Side-chain replacements in a minibinder against a Heyndrickxia ABM domain-containing protein

The starting design was a 77-residue minibinder, modelled with its third strand and third helix against an ABM domain-containing protein from Heyndrickxia.

Target sequence: MNLYITTGTYEFLIKILNKYKDEQMLLMQNAQNSLIIHETMKKSVFGSPRTYEVINGKGNFPEEGYSVFYNIPISDEGKPVFEYHLQNSSQLIQTASGIRAFRFLKPKKGDTYIILTIWENEKDFSKWKLTDSYKTIINTPTVSGPLSSNTIFNGSPYESHYTIAKDEKK

Starting design: MAEFFENRFPDAARRLERRAAELGLTVRFEDNPEHPDSGFVFLSRNGVEVKWKVFDDQDEEQVARHFEIVAEYLREN

Modelled complex:
């Protein structure tokens, strides 16, 4: 299973979404940009997709919600250990209040993994961000264990936040 | 030219500038202050503009292909 990401201006992306309405696509936006995520076993339809392998995940993409991309640069040496831990970490997200879907994404090129989480609303994410589960998976390189070492990170992790968007012309 | 494009895609960015001029389009590049490993491309025609991100894990062929798709959209709209 692959996940493809393309960014653009809302009006441009809506045309793509409408052209491929039989595909599993989700349009999202924030104050600075819009994007589509596309989950499929097939090749991307985007001109310049960021391409990921879905290594773990659960839930269907909702029609409304709050999406968070947690971007984690990992060294080549750290990739096998990090992927193993991601594959075994679904329970830490799966049980969170208000979670609708999540995906652990391995990049096809480059060093930056994505933890994608989709929530009923921003408040549910903010509440989960205060938990030990969040610290263990997303924010805490200082926790004991293989993933606590700074030697596996190739840079500072960062977040992007989006609201799921609809075709507003309807 | 934005620093991200000069460092990561200098040849592709110059090719996009030439190609935009050939098509009667306006292109510009900006850095992404939130994520230094990416940048923005803006392509416009007759007051209609499309903005998208380019990331450092993409290649020059992807950058060129996406530009041509956006250029076609702008010429039709």

On the binder's strand 3, the backbones of Lys51 and Lys53 hydrogen-bonded to target Thr9 and Thr7, respectively. Binder Val50, Ile69, Val70 and Tyr73 gathered around target Phe12, while Arg65 and His66 of helix 3 lay against the target loop at Gly47 and Ser48. In the loop before that helix, binder Asp57 and Asp59 formed salt bridges with target Arg50 and Lys109.

All structures and effects on binding were computed, and none was measured. Each step made one replacement in the reference, the best design up to that point.

Step 1. Introducing A21R into the binder left its predicted affinity about the same. Position 21 lay on helix 2, where neither alanine nor arginine kept any contact with the target. Binder Lys53 gained a hydrogen bond to target Asn33 without evident benefit, and the starting design remained the reference.

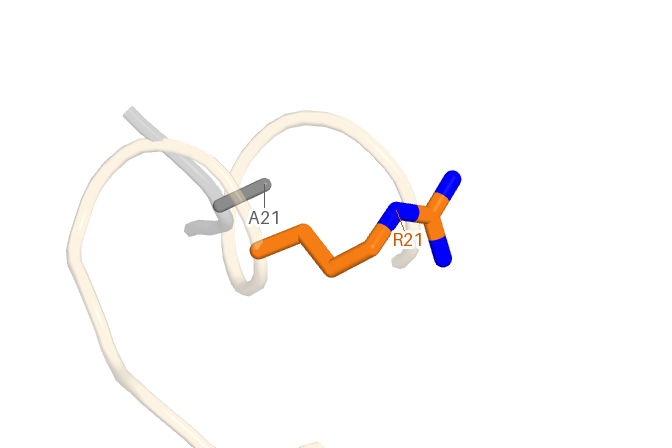
A21R, with the old side chain in gray and the new in orange; target residues, blue in the close-ups, were too distant to be drawn here. In every panel, a dashed line is a polar contact in that particular model; the text goes by what most predictions agree on, which may be fewer bonds.

Step 2. R65M left the design a far weaker binder in the prediction. Arg65 on helix 3 had rested against target Gly47, and with methionine the binder could not be placed reliably. Methionine is long and flexible but lacks arginine's charged, hydrogen-bonding tip, which suggested that the tip mattered. Arginine stayed.

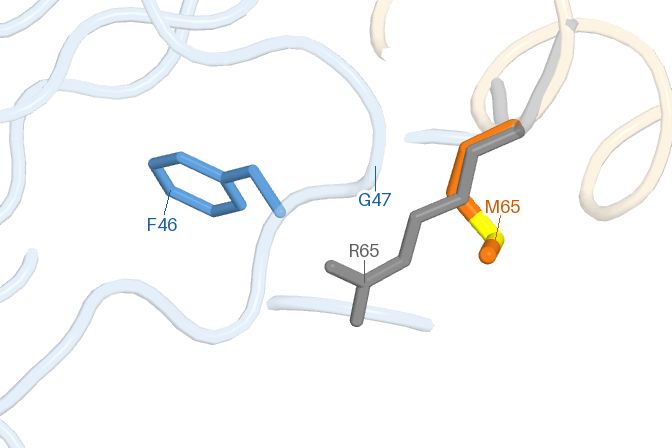
R65M laid onto the reference pose, with target Phe46 and Gly47.

Step 3. Under H66T, the computed affinity fell sharply. His66 on helix 3 had lain against target Ser48, whereas the variant gave no dependable model of the complex. Threonine may have been too short to reach the loop, and its beta-branching suits helices poorly. It was not kept.

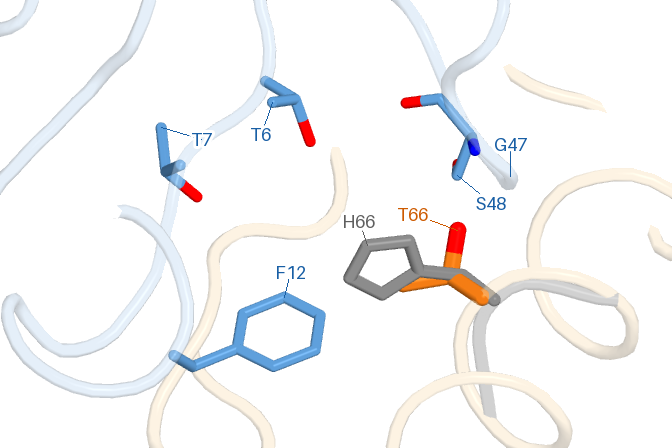
H66T laid onto the reference pose, with target Phe12, Gly47 and Ser48.

Step 4. V50H registered as roughly level in predicted affinity. On strand 3, valine had touched target Phe12, while histidine leaned on Thr9 instead, and binder Lys53 again gained a hydrogen bond to target Asn33. The new contacts may have offset the lost one. The reference kept valine.

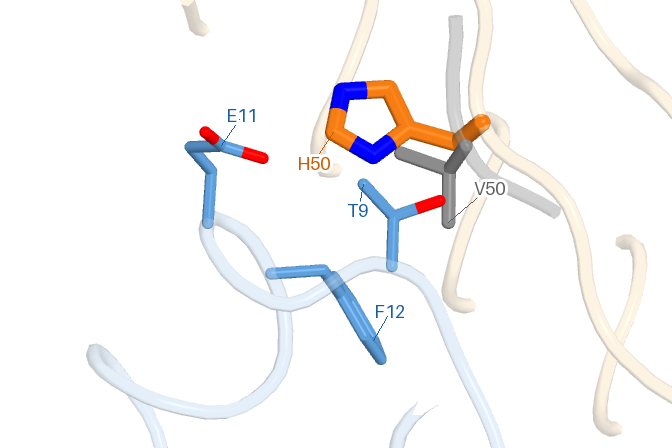
V50H beside target Thr9, Glu11 and Phe12.

Step 5. For D59L, the predicted outcome was a large loss of affinity. The binder's loop residue Asp59 had paired with target Lys109, and the leucine variant found no convincing position on the target. Leucine cannot form a salt bridge, so losing that charge pair was a likely cause. Aspartate was retained.

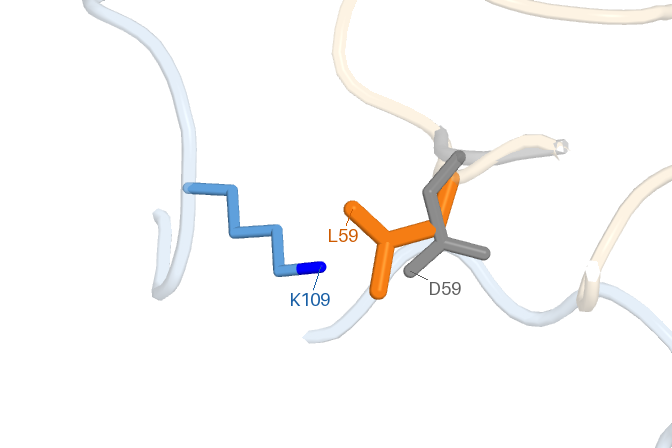
D59L laid onto the reference pose, with target Lys109.

Step 6. Introducing H35R increased the binder's predicted affinity. This loop position lay against target Tyr158 both before and after, while neighboring binder Glu34 lost its contact with target Gln32. Arginine's flat, positive tip can sit favorably against an aromatic ring, though the contacts alone did not explain the gain. The H35R design became the reference.

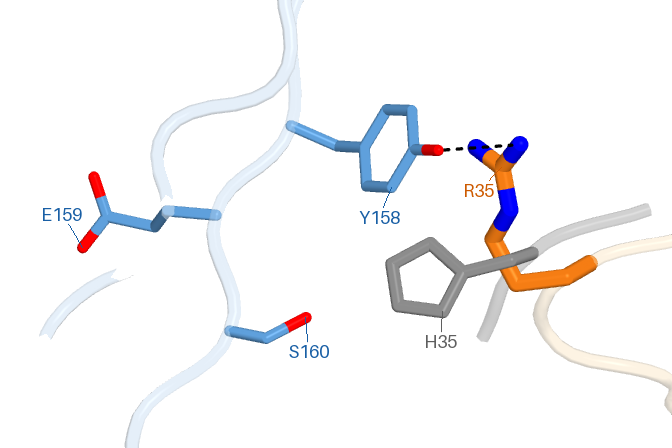
H35R beside target Tyr158, Glu159 and Ser160.

Step 7. E49L left the design a much weaker predicted binder. Glu49 on strand 3 had only grazed target Thr9, yet with leucine the binding arrangement became uncertain. So faint a contact did not account for the loss; an effect on the binder's own charge balance or fold was possible. The replacement was dropped.

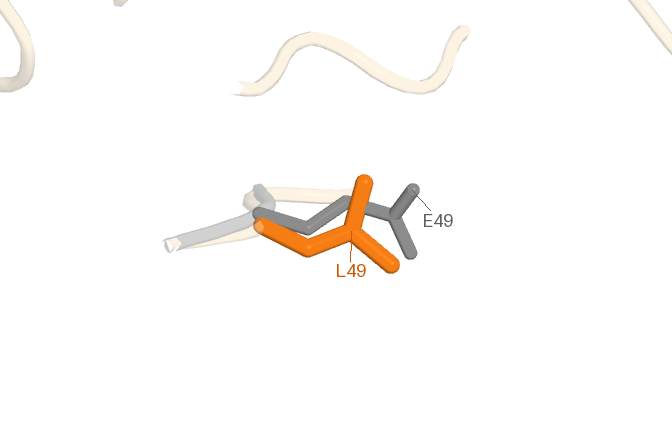
E49L laid onto the reference pose, with no target residue near enough to be drawn.

Step 8. Under Q62R, the modelled affinity dropped steeply. Gln62 on helix 3 had sat against target Ser48, and no reliable complex emerged with arginine. The longer, positive side chain may have crowded the loop or been repelled by nearby target Lys109. The reference was unchanged.

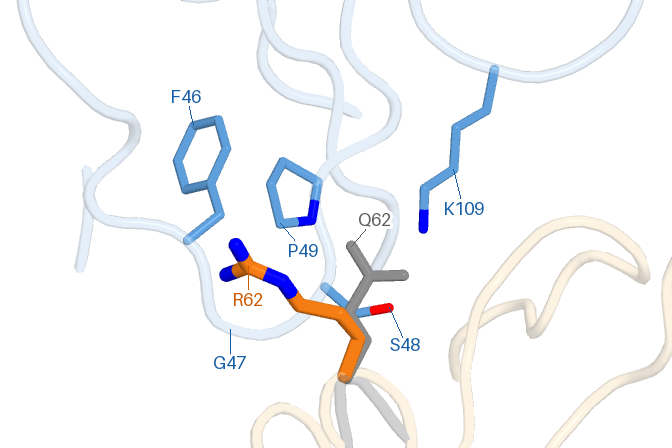
Q62R laid onto the reference pose, with target Phe46 through Pro49 and Lys109.

Step 9. K53I registered as a rise in predicted affinity. Isoleucine preserved this strand 3 position's backbone hydrogen bond to target Thr7 and its packing against that residue. Lysine's hydrogen bond to target Gln32 disappeared, as did binder Phe40's contact with Gln32. A compact, beta-branched side chain may have steadied the strand and spared the cost of partly burying a charge. K53I joined H35R in the reference.

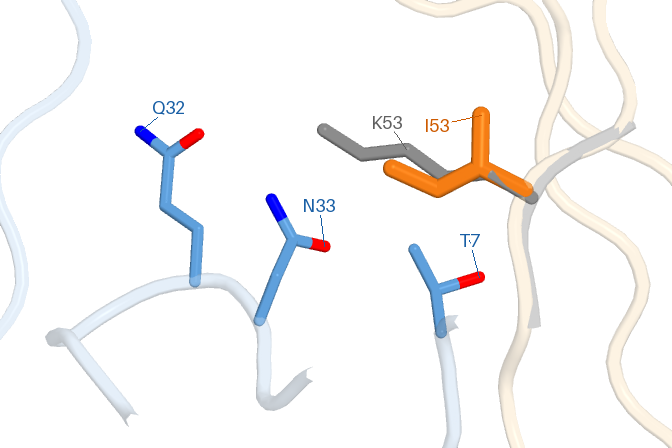
K53I beside target Thr7, Gln32 and Asn33.

Step 10. For R65V, the prediction was a large loss of affinity. In the current reference, binder Arg65 both touched target Gly47 and hydrogen-bonded to its backbone; the valine variant had no trustworthy placement. Valine's short, nonpolar side chain cannot supply that bond, a likely shortcoming shared with methionine. Arginine was kept.

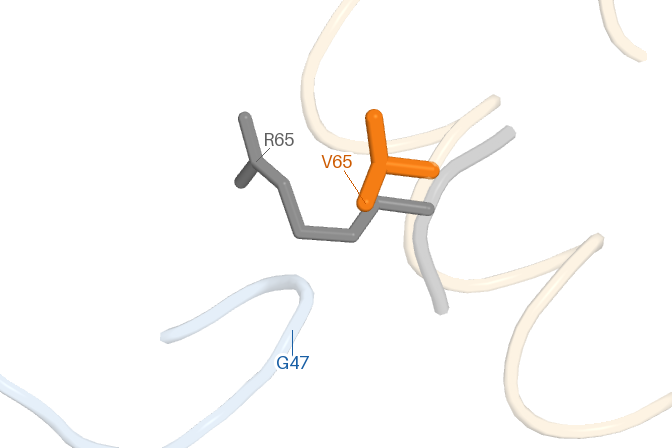
R65V laid onto the reference pose, with target Gly47.

Step 11. Introducing H66F greatly decreased the computed affinity. Binder His66 had been in contact with both target Phe12 and Ser48, but phenylalanine left the complex poorly defined. An aromatic ring was evidently not enough, and a larger one without polar atoms may have fitted badly beside the loop. The reference kept histidine.

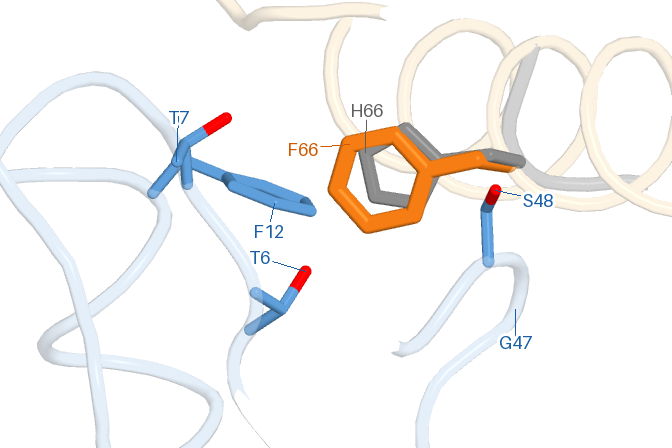
H66F laid onto the reference pose, with target Phe12, Gly47 and Ser48.

Step 12. Q58I left the design an about equally good binder, as predicted. The binder's loop residue Gln58 had hydrogen-bonded to both the backbone and side chain of target Ser48, whereas isoleucine only brushed Ser48 and Pro49. Those bonds apparently added little, perhaps because water could take their place. The replacement was not carried forward.

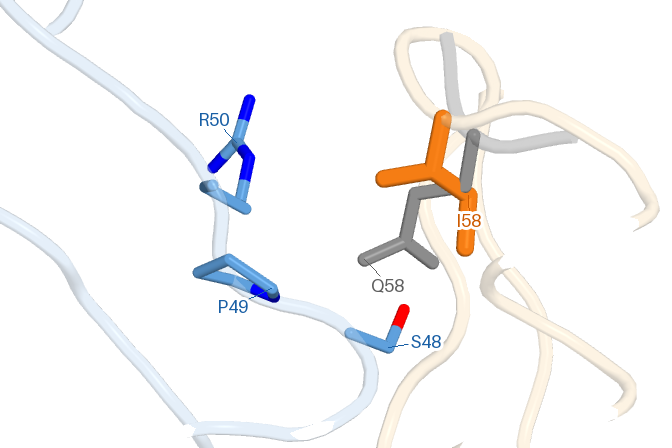
Q58I beside target Ser48, Pro49 and Arg50.

Step 13. Under Q62N, the predicted affinity moved far downward. Binder Gln62 had rested on target Ser48, and the variant could not be positioned with confidence. Asparagine keeps the amide but is one carbon shorter and less favorable in a helix. Together with Q62R, this suggested a need for glutamine's particular reach, and glutamine stayed.

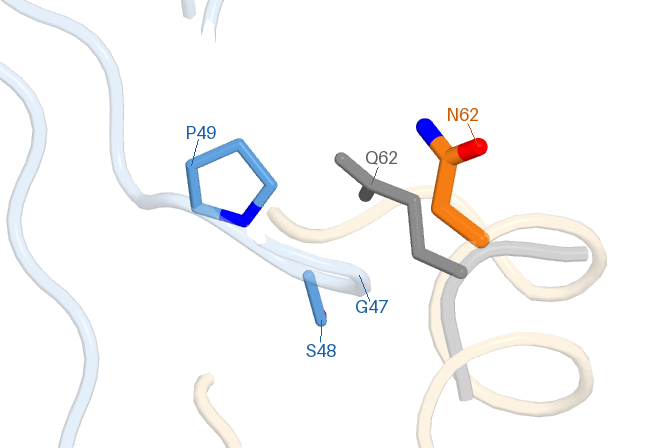
Q62N laid onto the reference pose, with target Gly47, Ser48 and Pro49.

Step 14. R65S registered as a steep fall in computed affinity. Serine on helix 3 made only glancing contact with target Gly47 and lost arginine's hydrogen bond to its backbone. Alongside methionine and valine, this implied that the position needed length and a hydrogen-bond donor together. Serine was discarded.

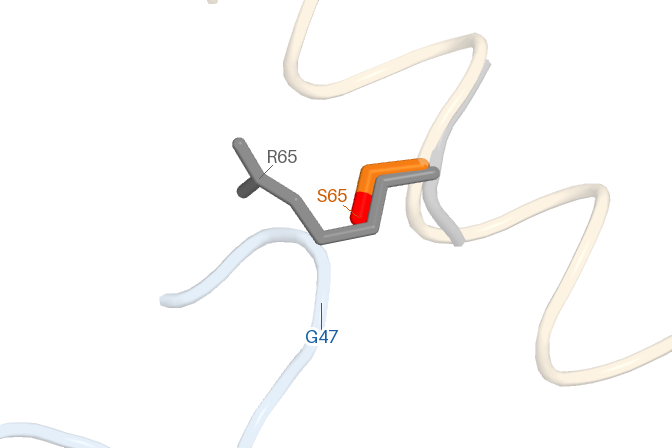
R65S beside target Gly47.

Step 15. For I53Y, the predicted outcome was a loss of affinity. Tyrosine on strand 3 kept the backbone hydrogen bond and packing with target Thr7, and it also touched and hydrogen-bonded to target Asn33. These added contacts did not explain the decline, though the bulky ring may have been harder to accommodate. Isoleucine remained.

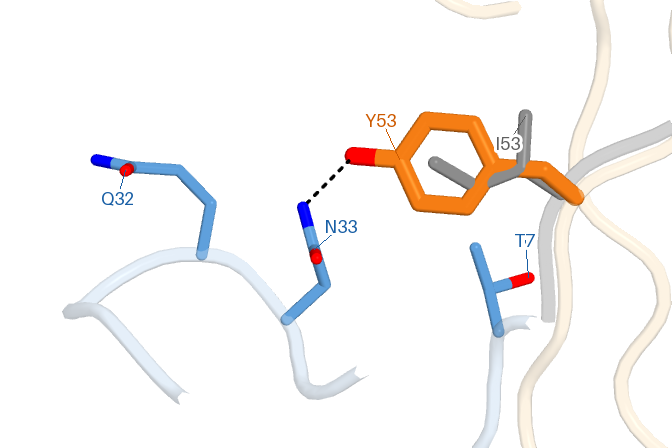
I53Y beside target Thr7, Gln32 and Asn33.

Step 16. Introducing H66Q increased the binder's predicted affinity. Glutamine on helix 3 gave up histidine's contact with target Phe12, stayed against Ser48 and added a hydrogen bond to the Ser48 backbone. Binder Gln58 meanwhile lost its bond to that serine's side chain. The flexible amide probably reached the backbone in a way that histidine, threonine and phenylalanine could not. H66Q was carried forward.

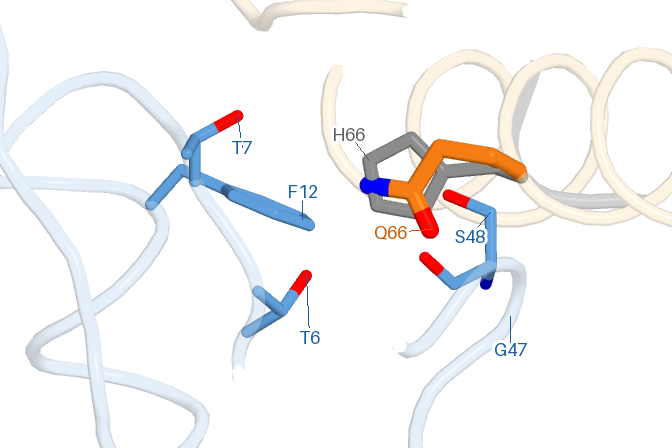
H66Q beside target Phe12, Gly47 and Ser48.

The best design overall was H35R+K53I+H66Q. Its interface was modelled with confidence, and it was predicted to bind far better than the starting design.

Final design: MAEFFENRFPDAARRLERRAAELGLTVRFEDNPERPDSGFVFLSRNGVEVKWIVFDDQDEEQVARQFEIVAEYLREN

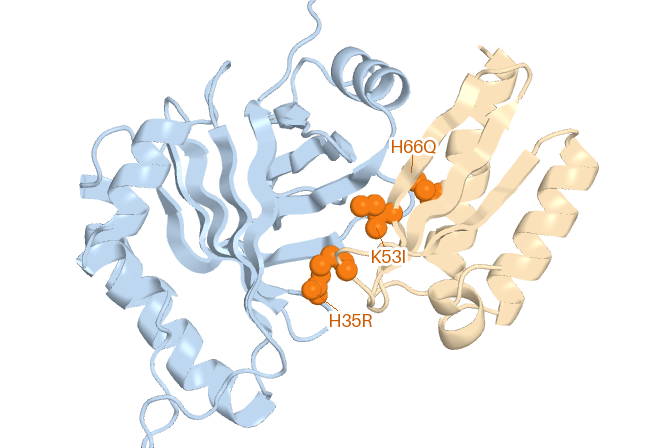
The whole final complex, with the target in pale blue, the binder in pale orange and the side chains that differ from the start as orange spheres.

For this target, the predictions favor polar side chains on helix 3 that are long enough to reach the backbone of the Gly47 to Pro49 loop. In the final model, binder Arg65, Gln66 and Gln62 hydrogen-bonded to the backbones of target Gly47, Ser48 and Pro49, respectively. They also favor an acidic binder residue at 59 opposite target Lys109, arginine at 35 against target Tyr158, and a compact hydrophobic residue at 53 against target Thr7, on a strand held by backbone hydrogen bonds from positions 51 and 53.

Binder Ile69, Val70 and Tyr73 around target Phe12, and Phe55 and Asp57 at target Arg50, were present in both the starting and final models, but their importance went untested. Binder positions 21, 50 and 58 each tolerated the one replacement tried. The predictions argue against short or nonpolar side chains at 65 and 66, arginine or asparagine at 62, leucine in place of Glu49 or Asp59, and tyrosine at 53, even with the extra contacts it made.